A leucine near the end of the target's N-terminal strand sat at the centre of this site, its backbone paired with a binder strand and its side chain within reach of a binder helix. The target was a MerR family transcriptional regulator from Microbacteriaceae, possibly a single domain of it, and the binder was an 83-residue miniprotein.

Target sequence: MTASLVLALPPRLDLGMVAAASGVHPDLVRRFVDLGLVSARRDDSGRLWFSPAAPGLVRRIVRLHADLSLNYTAVALVIDLLDRIDVLENRRWALR

Starting binder: SRFERAAERLAEEIARELGVRLLSLEVYPADPKDPDGPLVVEINYELPPGMIFTEANADRIRAIVARAREEEGLMATIRINFN

Here is the predicted structure of the unmutated complex.
């Protein structure tokens, strides 16, 4: 091996990038922000910015919606409960 | 998947632009414990005998990757190896 190049993810993604990386229309990503399922920051021009983790989260939301036949409000509840279970399981380890 | 096809197009475009042979392309999670997390696209090329990898080659790759990210949503760490 004579050379290599590593190109890290940018520190933030715009709406178009998240939508394309997730395989969904940008309107759906925007809906997820409005529903509180995905976090985004607005800049001074009103443009939305997302962490590099956002495409994976969007794919997870879509998968839960499709696989479990849940509306997105119900998906929000499921994700919250799963996050609480993770905290409780990790807290049990930490108290030991 | 759409993501994997974008990764394939990226690998082929770089091969054409640099005149190198594509050996392998792999897509995998950056953290194996987080399959829904950020992805890595790892590309291996054969460097022809006598070819020297230059900063001009690296700059061309950076431009191609930037376009793939913007136009196709190819949001992953890109690891490129020349053998």
């Amino acid at each position: 091996m004579t050379a290599s190049l590593v190109l890290a993810l940018p520190p933030r993604l715009d709406l178009g990038m998240v939508a394309a990386a997730s395989g969904v229309h940008p309107d759906l990503v925007r809906r997820f922000v409005d529903l509180g399922l995905v976090s985004a920051r607005r800049d001074d021009s009103g443009r939305l910015w997302f962490s590099p983790a956002a495409p994976g989260l969007v794919r997870r939301i879509v998968r839960l919606h499709a696989d479990l036949s849940l509306n997105y409000t119900a998906v929000a509840l499921v994700i919250d409960l799963l996050d609480r279970i993770d905290v409780l399981e990790n807290r049990r380890w930490a108290l030991r | 998947s759409r993501f994997e096809r974008a990764a394939e197009r990226l690998a082929e475009e770089i091969a054409r632009e640099l005149g190198v042979r594509l050996l392998s392309l792999e897509v995998y999670p950056a953290d194996p414990k987080d399959p829904d997390g950020p992805l890595v696209v790892e590309i291996n090329y054969e460097l022809p005998p006598g070819m020297i990898f230059t900063e001009a080659n690296a700059d061309r790759i950076r431009a191609i990757v930037a376009r793939a990210r913007e136009e196709e949503g190819l949001m992953a760490t890109i690891r490129i190896n020349f053998n």

All structures and binding effects described here were computed, and none was measured in an experiment.

In the starting complex, the binder's third strand made backbone hydrogen bonds from Ile78, Ile80 and Phe82 to the target strand running from Thr2 to that leucine, Leu7. The binder's second helix covered target Leu5 and Leu7, and its loops reached the target's helices. Each design was compared with the parent sequence, meaning the best one found up to that point.

## Design 1: position 77

With valine in place of Thr77 on the binder's third strand, the predicted effect was positive. Threonine had only grazed the target from Val6 to Leu9, whereas valine settled against Leu9. The two are nearly the same shape, so trading a hydroxyl for a methyl probably suited this nonpolar neighbour. Val77 entered the parent sequence.

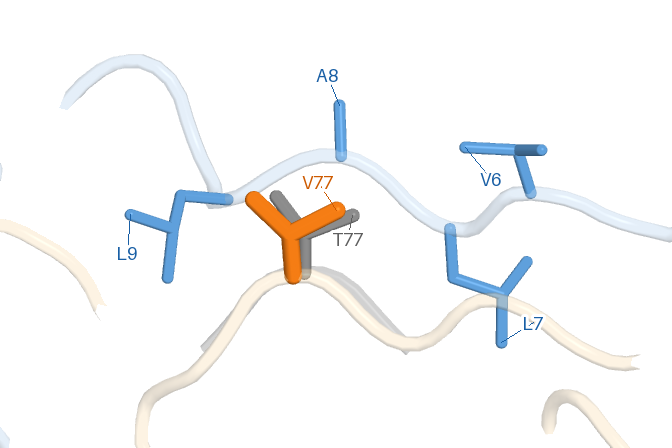
Valine (orange) in place of binder Thr77 (gray), with target Val6, Leu7, Ala8 and Leu9 in blue. In every panel, a dashed line is a polar contact in that particular model; the discussion ignores those that don't recur across predictions.

## Design 2: position 82

Methionine in place of Phe82, near the end of the same strand, was neutral in the prediction. The ring's packing against target Ala3 disappeared, while the backbone kept its hydrogen bond to Ala3 and added bonding to Thr2. Loss and gain may have cancelled, and Phe82 stayed.

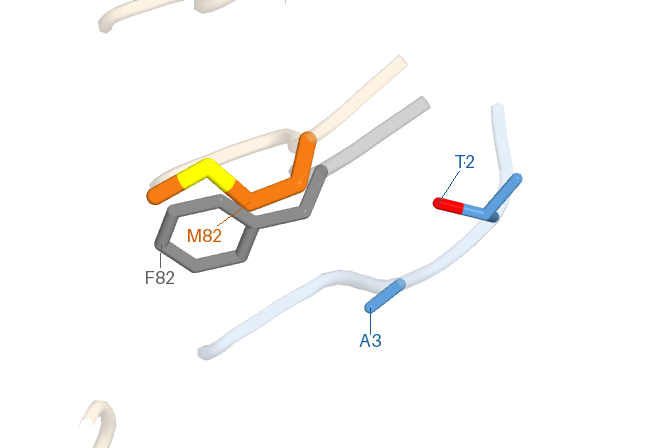
Methionine in place of binder Phe82, beside target Thr2 and Ala3.

## Design 3: position 69

Tyrosine in place of Arg69, on the binder's second helix, had a strongly negative predicted effect. Arginine had hydrogen-bonded to the backbone of target Leu7 and Ala8; tyrosine leaned on Pro10 instead. A guanidinium group is well suited to meeting backbone carbonyls, and the ring contact was apparently a poor substitute. Arg69 was kept.

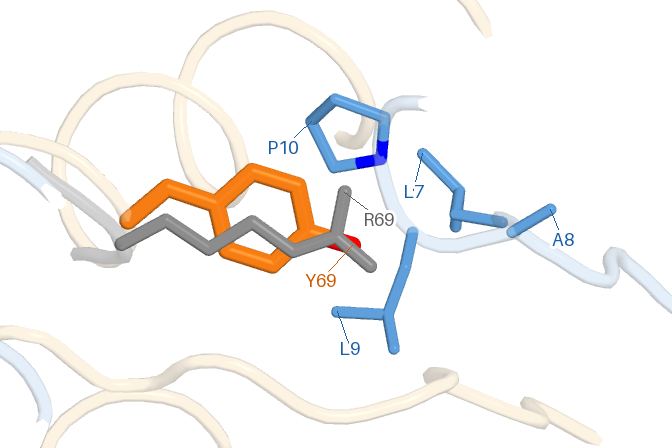
Tyrosine in place of binder Arg69, with target Leu7, Ala8, Leu9 and Pro10.

## Design 4: position 81

Putting arginine in place of Asn81 on the binder's third strand made no appreciable predicted difference. Both residues merely brushed target Ala3 and Ser4, so the added length and charge seemed to find no partner. The change was dropped.

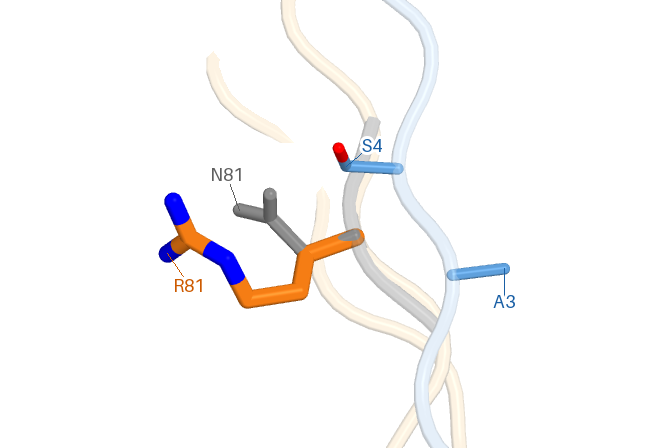
Arginine in place of binder Asn81, near target Ala3 and Ser4.

## Design 5: position 83

At the binder's C-terminus, tryptophan in place of Asn83 had a neutral predicted effect. Asparagine had scarcely met target Met1 and Thr2. The indole lay against Met1, and binder Leu47 gained a contact with target Thr2, but packing between chain ends may be worth little because they tend to be mobile. Asn83 remained.

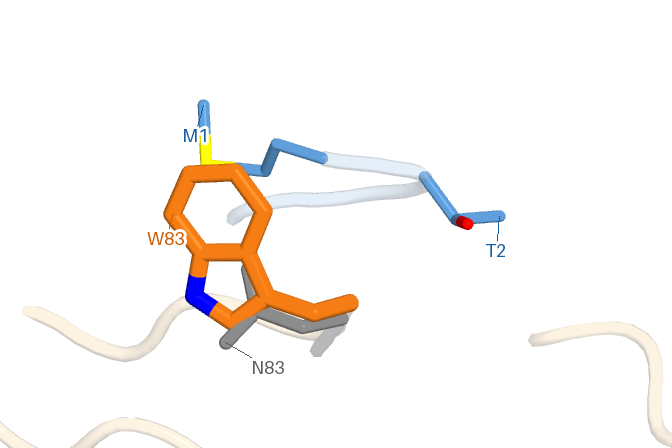
Tryptophan in place of binder Asn83, beside target Met1 and Thr2.

## Design 6: position 69

For glutamate in place of binder Arg69, the predicted effect was sharply negative. This variant could not be placed reliably on the target, leaving its contacts unknown. Glutamate is shorter, negatively charged and unable to donate the hydrogen bonds that arginine had made to target Leu7 and Ala8, which plausibly explained the loss. The parent sequence stood.

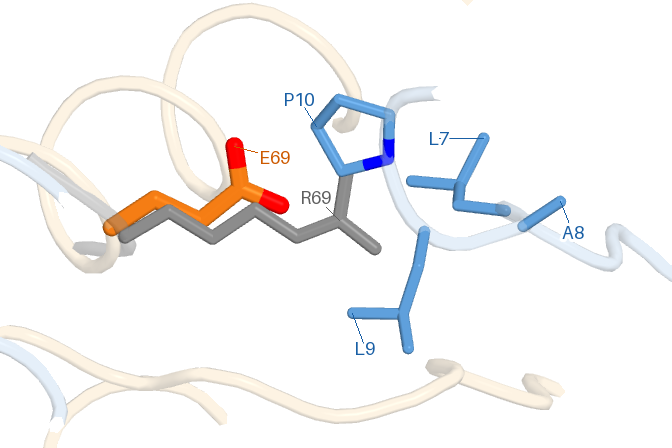
Glutamate in place of binder Arg69, overlaid on the parent's pose with target Leu7 to Pro10.

## Design 7: position 36

Tryptophan in place of Asp36, in a binder loop, gave a positive predicted effect. Aspartate had formed a salt bridge with target Arg63; the indole lay across Arg59, Arg60 and Arg63 on that helix. Arginines offer aliphatic stems and flat cationic heads that suit an aromatic ring, and this broader contact probably outweighed the ion pair. Trp36 was carried forward.

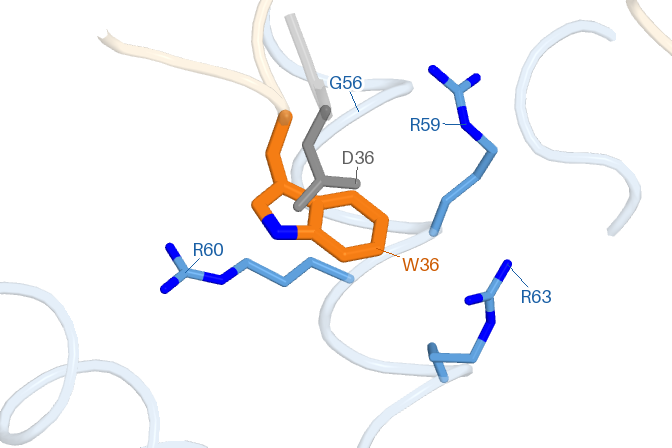
Tryptophan in place of binder Asp36, with target Gly56, Arg59, Arg60 and Arg63.

## Design 8: position 76

Leucine in place of Ala76, in the loop before the binder's third strand, had a large negative predicted effect. Either residue made only glancing contact with target Leu7 and Leu9, and binder Phe3 gained packing against target Arg59. These contacts did not explain the result, though the larger side chain may have crowded the binder's own fold. Ala76 was retained.

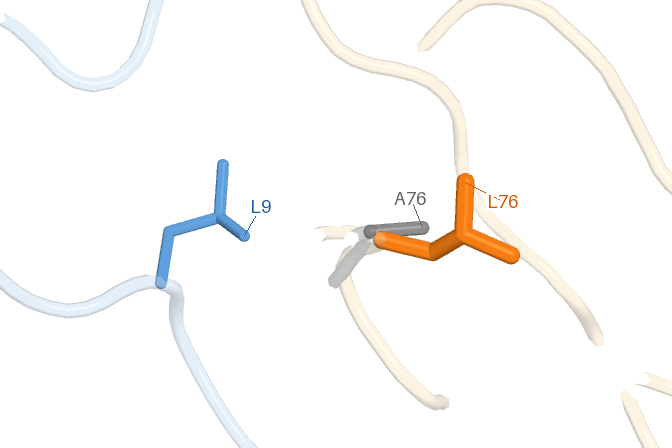
Leucine in place of binder Ala76, near target Leu9.

## Design 9: position 62

With tyrosine in place of Arg62 on the binder's second helix, the predicted effect was strongly negative. Both side chains rested against target Leu7, and binder Phe53 and Ala58 gained contacts with target Leu5. No lost contact accounted for the drop; perhaps a rigid ring fitted less comfortably than arginine's flexible stem. The change was discarded.

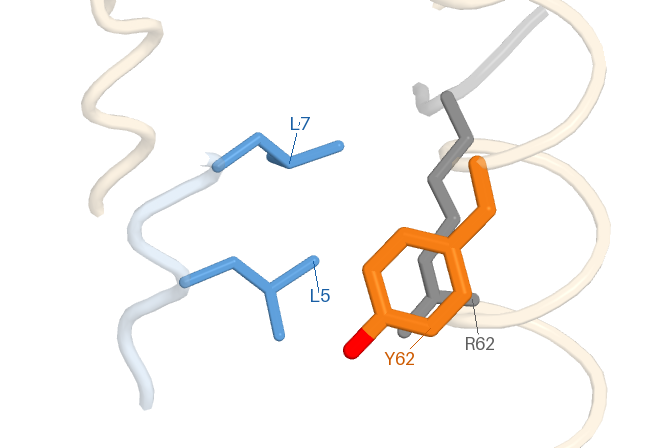
Tyrosine in place of binder Arg62, with target Leu5 and Leu7.

## Design 10: position 81

Leucine in place of binder Asn81 left predicted binding about where it was. Where asparagine had skimmed target Ala3 and Ser4, leucine reached Met1, and binder Ala58 also met target Leu5. Contact with the target's first residue again seemed to add little, and Asn81 stayed.

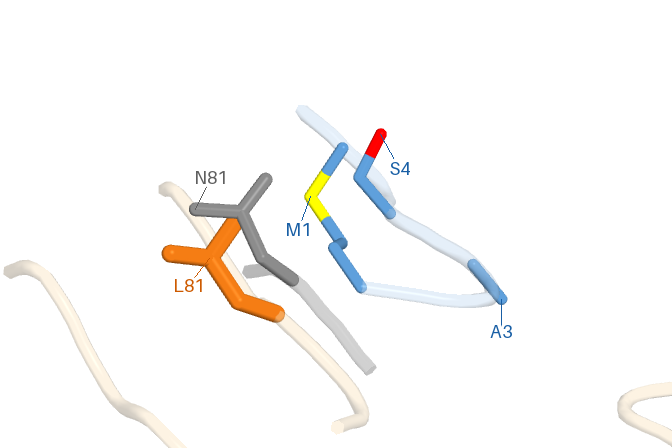
Leucine in place of binder Asn81, with target Met1, Ala3 and Ser4.

## Design 11: position 78

On the binder's third strand, tyrosine in place of Ile78 had a positive predicted effect. The backbone hydrogen bond to target Leu7 persisted, and the ring now packed against that leucine as well, while binder Ala58 gained contact with target Leu5. Fuller coverage of the strand's nonpolar face was a likely contributor. Tyr78 joined Trp36 and Val77 in the parent sequence.

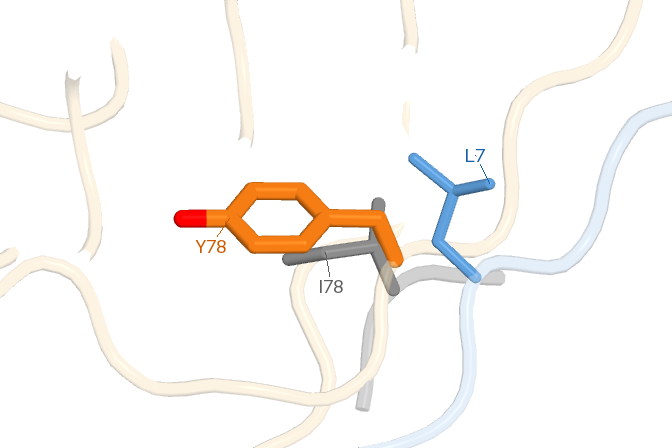
Tyrosine in place of binder Ile78, beside target Leu7.

## Design 12: position 69

Phenylalanine in place of binder Arg69 was strongly negative in its predicted effect. No dependable model of the complex emerged. A phenyl ring has no donor to offer the backbone of target Leu7 and Ala8, so hydrophobic bulk presumably could not replace arginine's hydrogen bonds. The change was set aside.

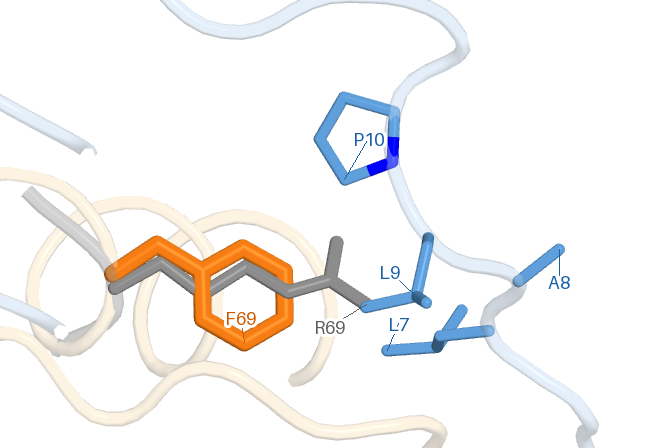
Phenylalanine in place of binder Arg69, superimposed on the parent's pose with target Leu7 to Pro10.

## Design 13: position 36

The predicted effect of glutamine in place of binder Trp36 was steeply negative. Packing across target Arg59, Arg60 and Arg63 dwindled to faint contact with Arg59 and Arg63. Glutamine has neither the indole's broad face nor the original aspartate's charge, which probably left it little hold on the arginines. Trp36 was kept.

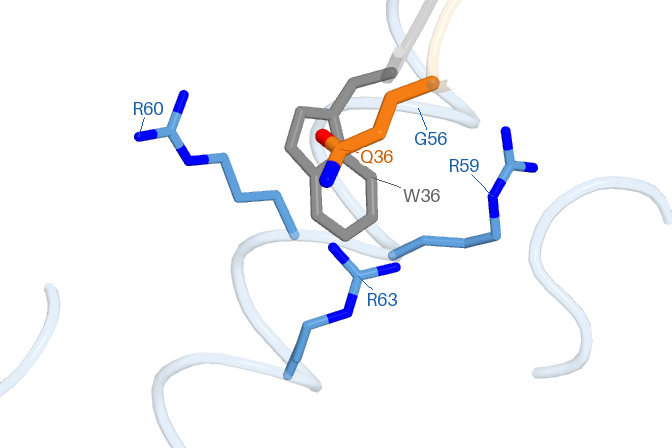
Glutamine in place of binder Trp36, with target Gly56, Arg59, Arg60 and Arg63.

## Design 14: position 69

Alanine in place of binder Arg69 produced a large negative predicted effect. The binder's placement was uncertain, but a methyl group could not have supplied the hydrogen bonds to target Leu7 and Ala8. Since small, acidic and aromatic replacements had all fared badly, losing arginine's interactions seemed a likelier cause than crowding. Arg69 remained.

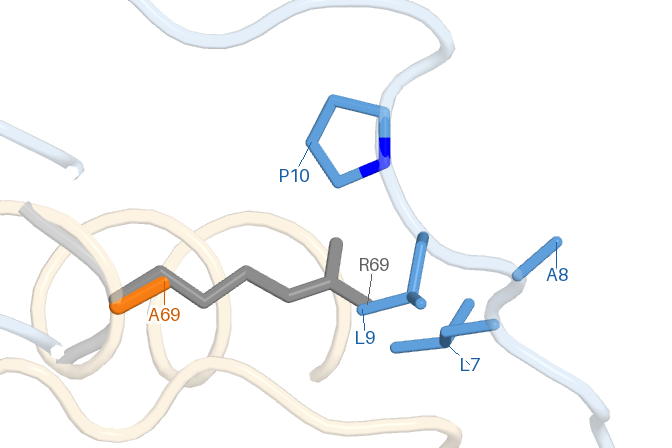
Alanine in place of binder Arg69, laid onto the parent's pose with target Leu7 to Pro10.

## Design 15: position 83

With leucine in place of binder Asn83, the predicted effect was negligible. Like asparagine, leucine hardly engaged target Met1 and Thr2, so its hydrophobic surface apparently went unused. The parent sequence was unchanged.

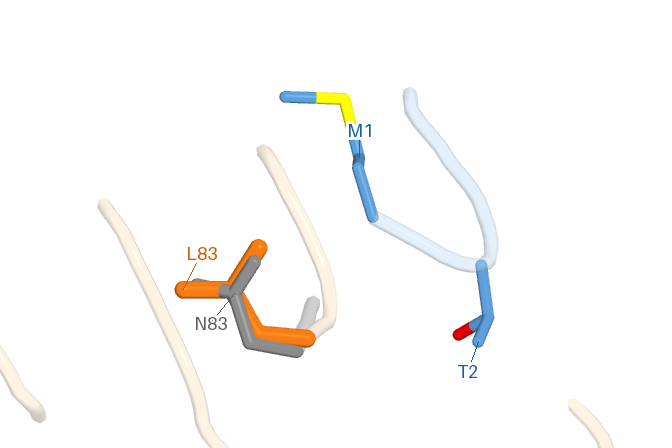
Leucine in place of binder Asn83, near target Met1 and Thr2.

## Design 16: position 80

Phenylalanine in place of Ile80, midway along the binder's third strand, had a neutral predicted effect. It preserved the backbone hydrogen bond to target Leu5 and added packing against Leu5 and Leu7, but binder Tyr78 lost its own packing on Leu7. The two rings may have competed for one surface. Ile80 stayed.

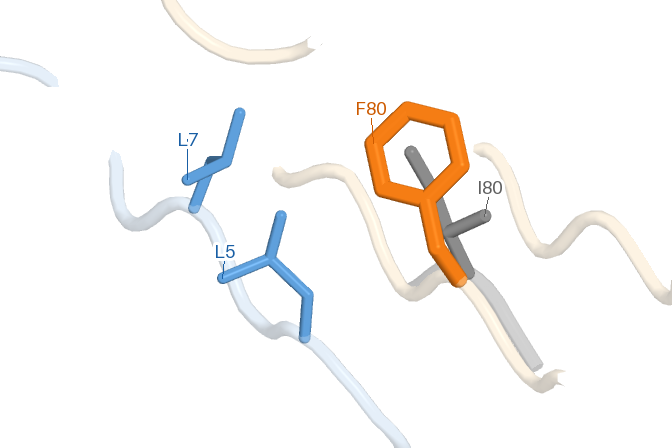
Phenylalanine in place of binder Ile80, with target Leu5 and Leu7.

## Design 17: position 78

For methionine in place of binder Tyr78, the predicted effect was negative. Methionine kept both the backbone hydrogen bond and the packing with target Leu7. Nearby, binder Arg79 gained contact with target Val6, while binder Met75 lost target Ala21. Tyrosine had now outperformed two nonaromatic residues, suggesting that its ring filled the space better, and it was retained.

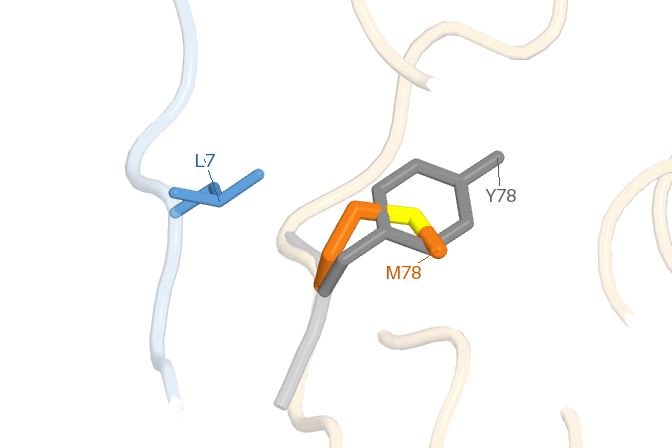
Methionine in place of binder Tyr78, beside target Leu7.

## Design 18: position 83

Histidine in place of binder Asn83 was predicted to be essentially neutral. Its ring rested on target Met1, where asparagine had only brushed Met1 and Thr2. As with tryptophan, this terminal contact appeared to count for little, and the change was not adopted.

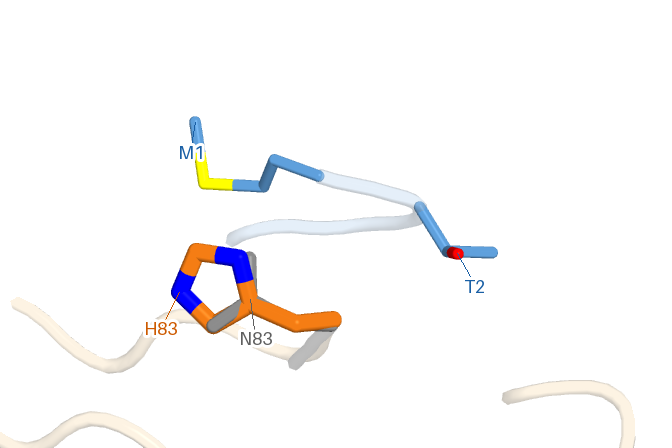
Histidine in place of binder Asn83, beside target Met1 and Thr2.

## The final sequence

The best overall was design 11, with tryptophan in place of Asp36, valine in place of Thr77 and tyrosine in place of Ile78. Against the starting binder, their combined predicted effect was strongly positive, and the interface was modelled with confidence.

Final binder: SRFERAAERLAEEIARELGVRLLSLEVYPADPKDPWGPLVVEINYELPPGMIFTEANADRIRAIVARAREEEGLMAVYRINFN

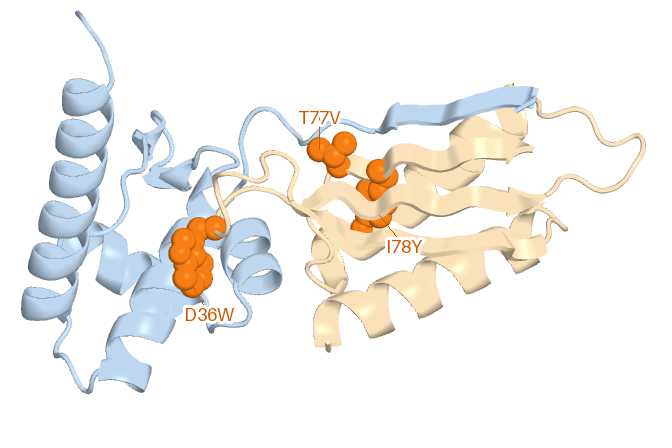
The final complex, with the target in pale blue, the binder in pale orange and the changed side chains of Trp36, Val77 and Tyr78 as orange spheres.

## What this target wanted

The predictions favored a binder strand paired with the target's N-terminal strand through the backbone of positions 78, 80 and 82, with the neighbouring leucines well covered. That meant a small nonpolar valine at binder position 77 against target Leu9 and an aromatic tyrosine at 78 against target Leu7. From the binder's helix, Ala58 and Ile61 covered target Leu5, and Arg62 and Val65 covered target Leu7. Binder Met75, never varied, lay among target Leu9, Pro10, Leu13, Met17 and Ala21.

Beyond the strand, the predictions favored arginine at binder position 69, hydrogen-bonded to the backbone of target Leu7 and Ala8, and a broad aromatic face at 36 across target Arg59, Arg60 and Arg63. They argued strongly against replacing Arg69, and against glutamine at 36, tyrosine at 62 or leucine at 76. None of the changes tried at binder positions 80 to 83 brought a predicted gain, even when it added a contact.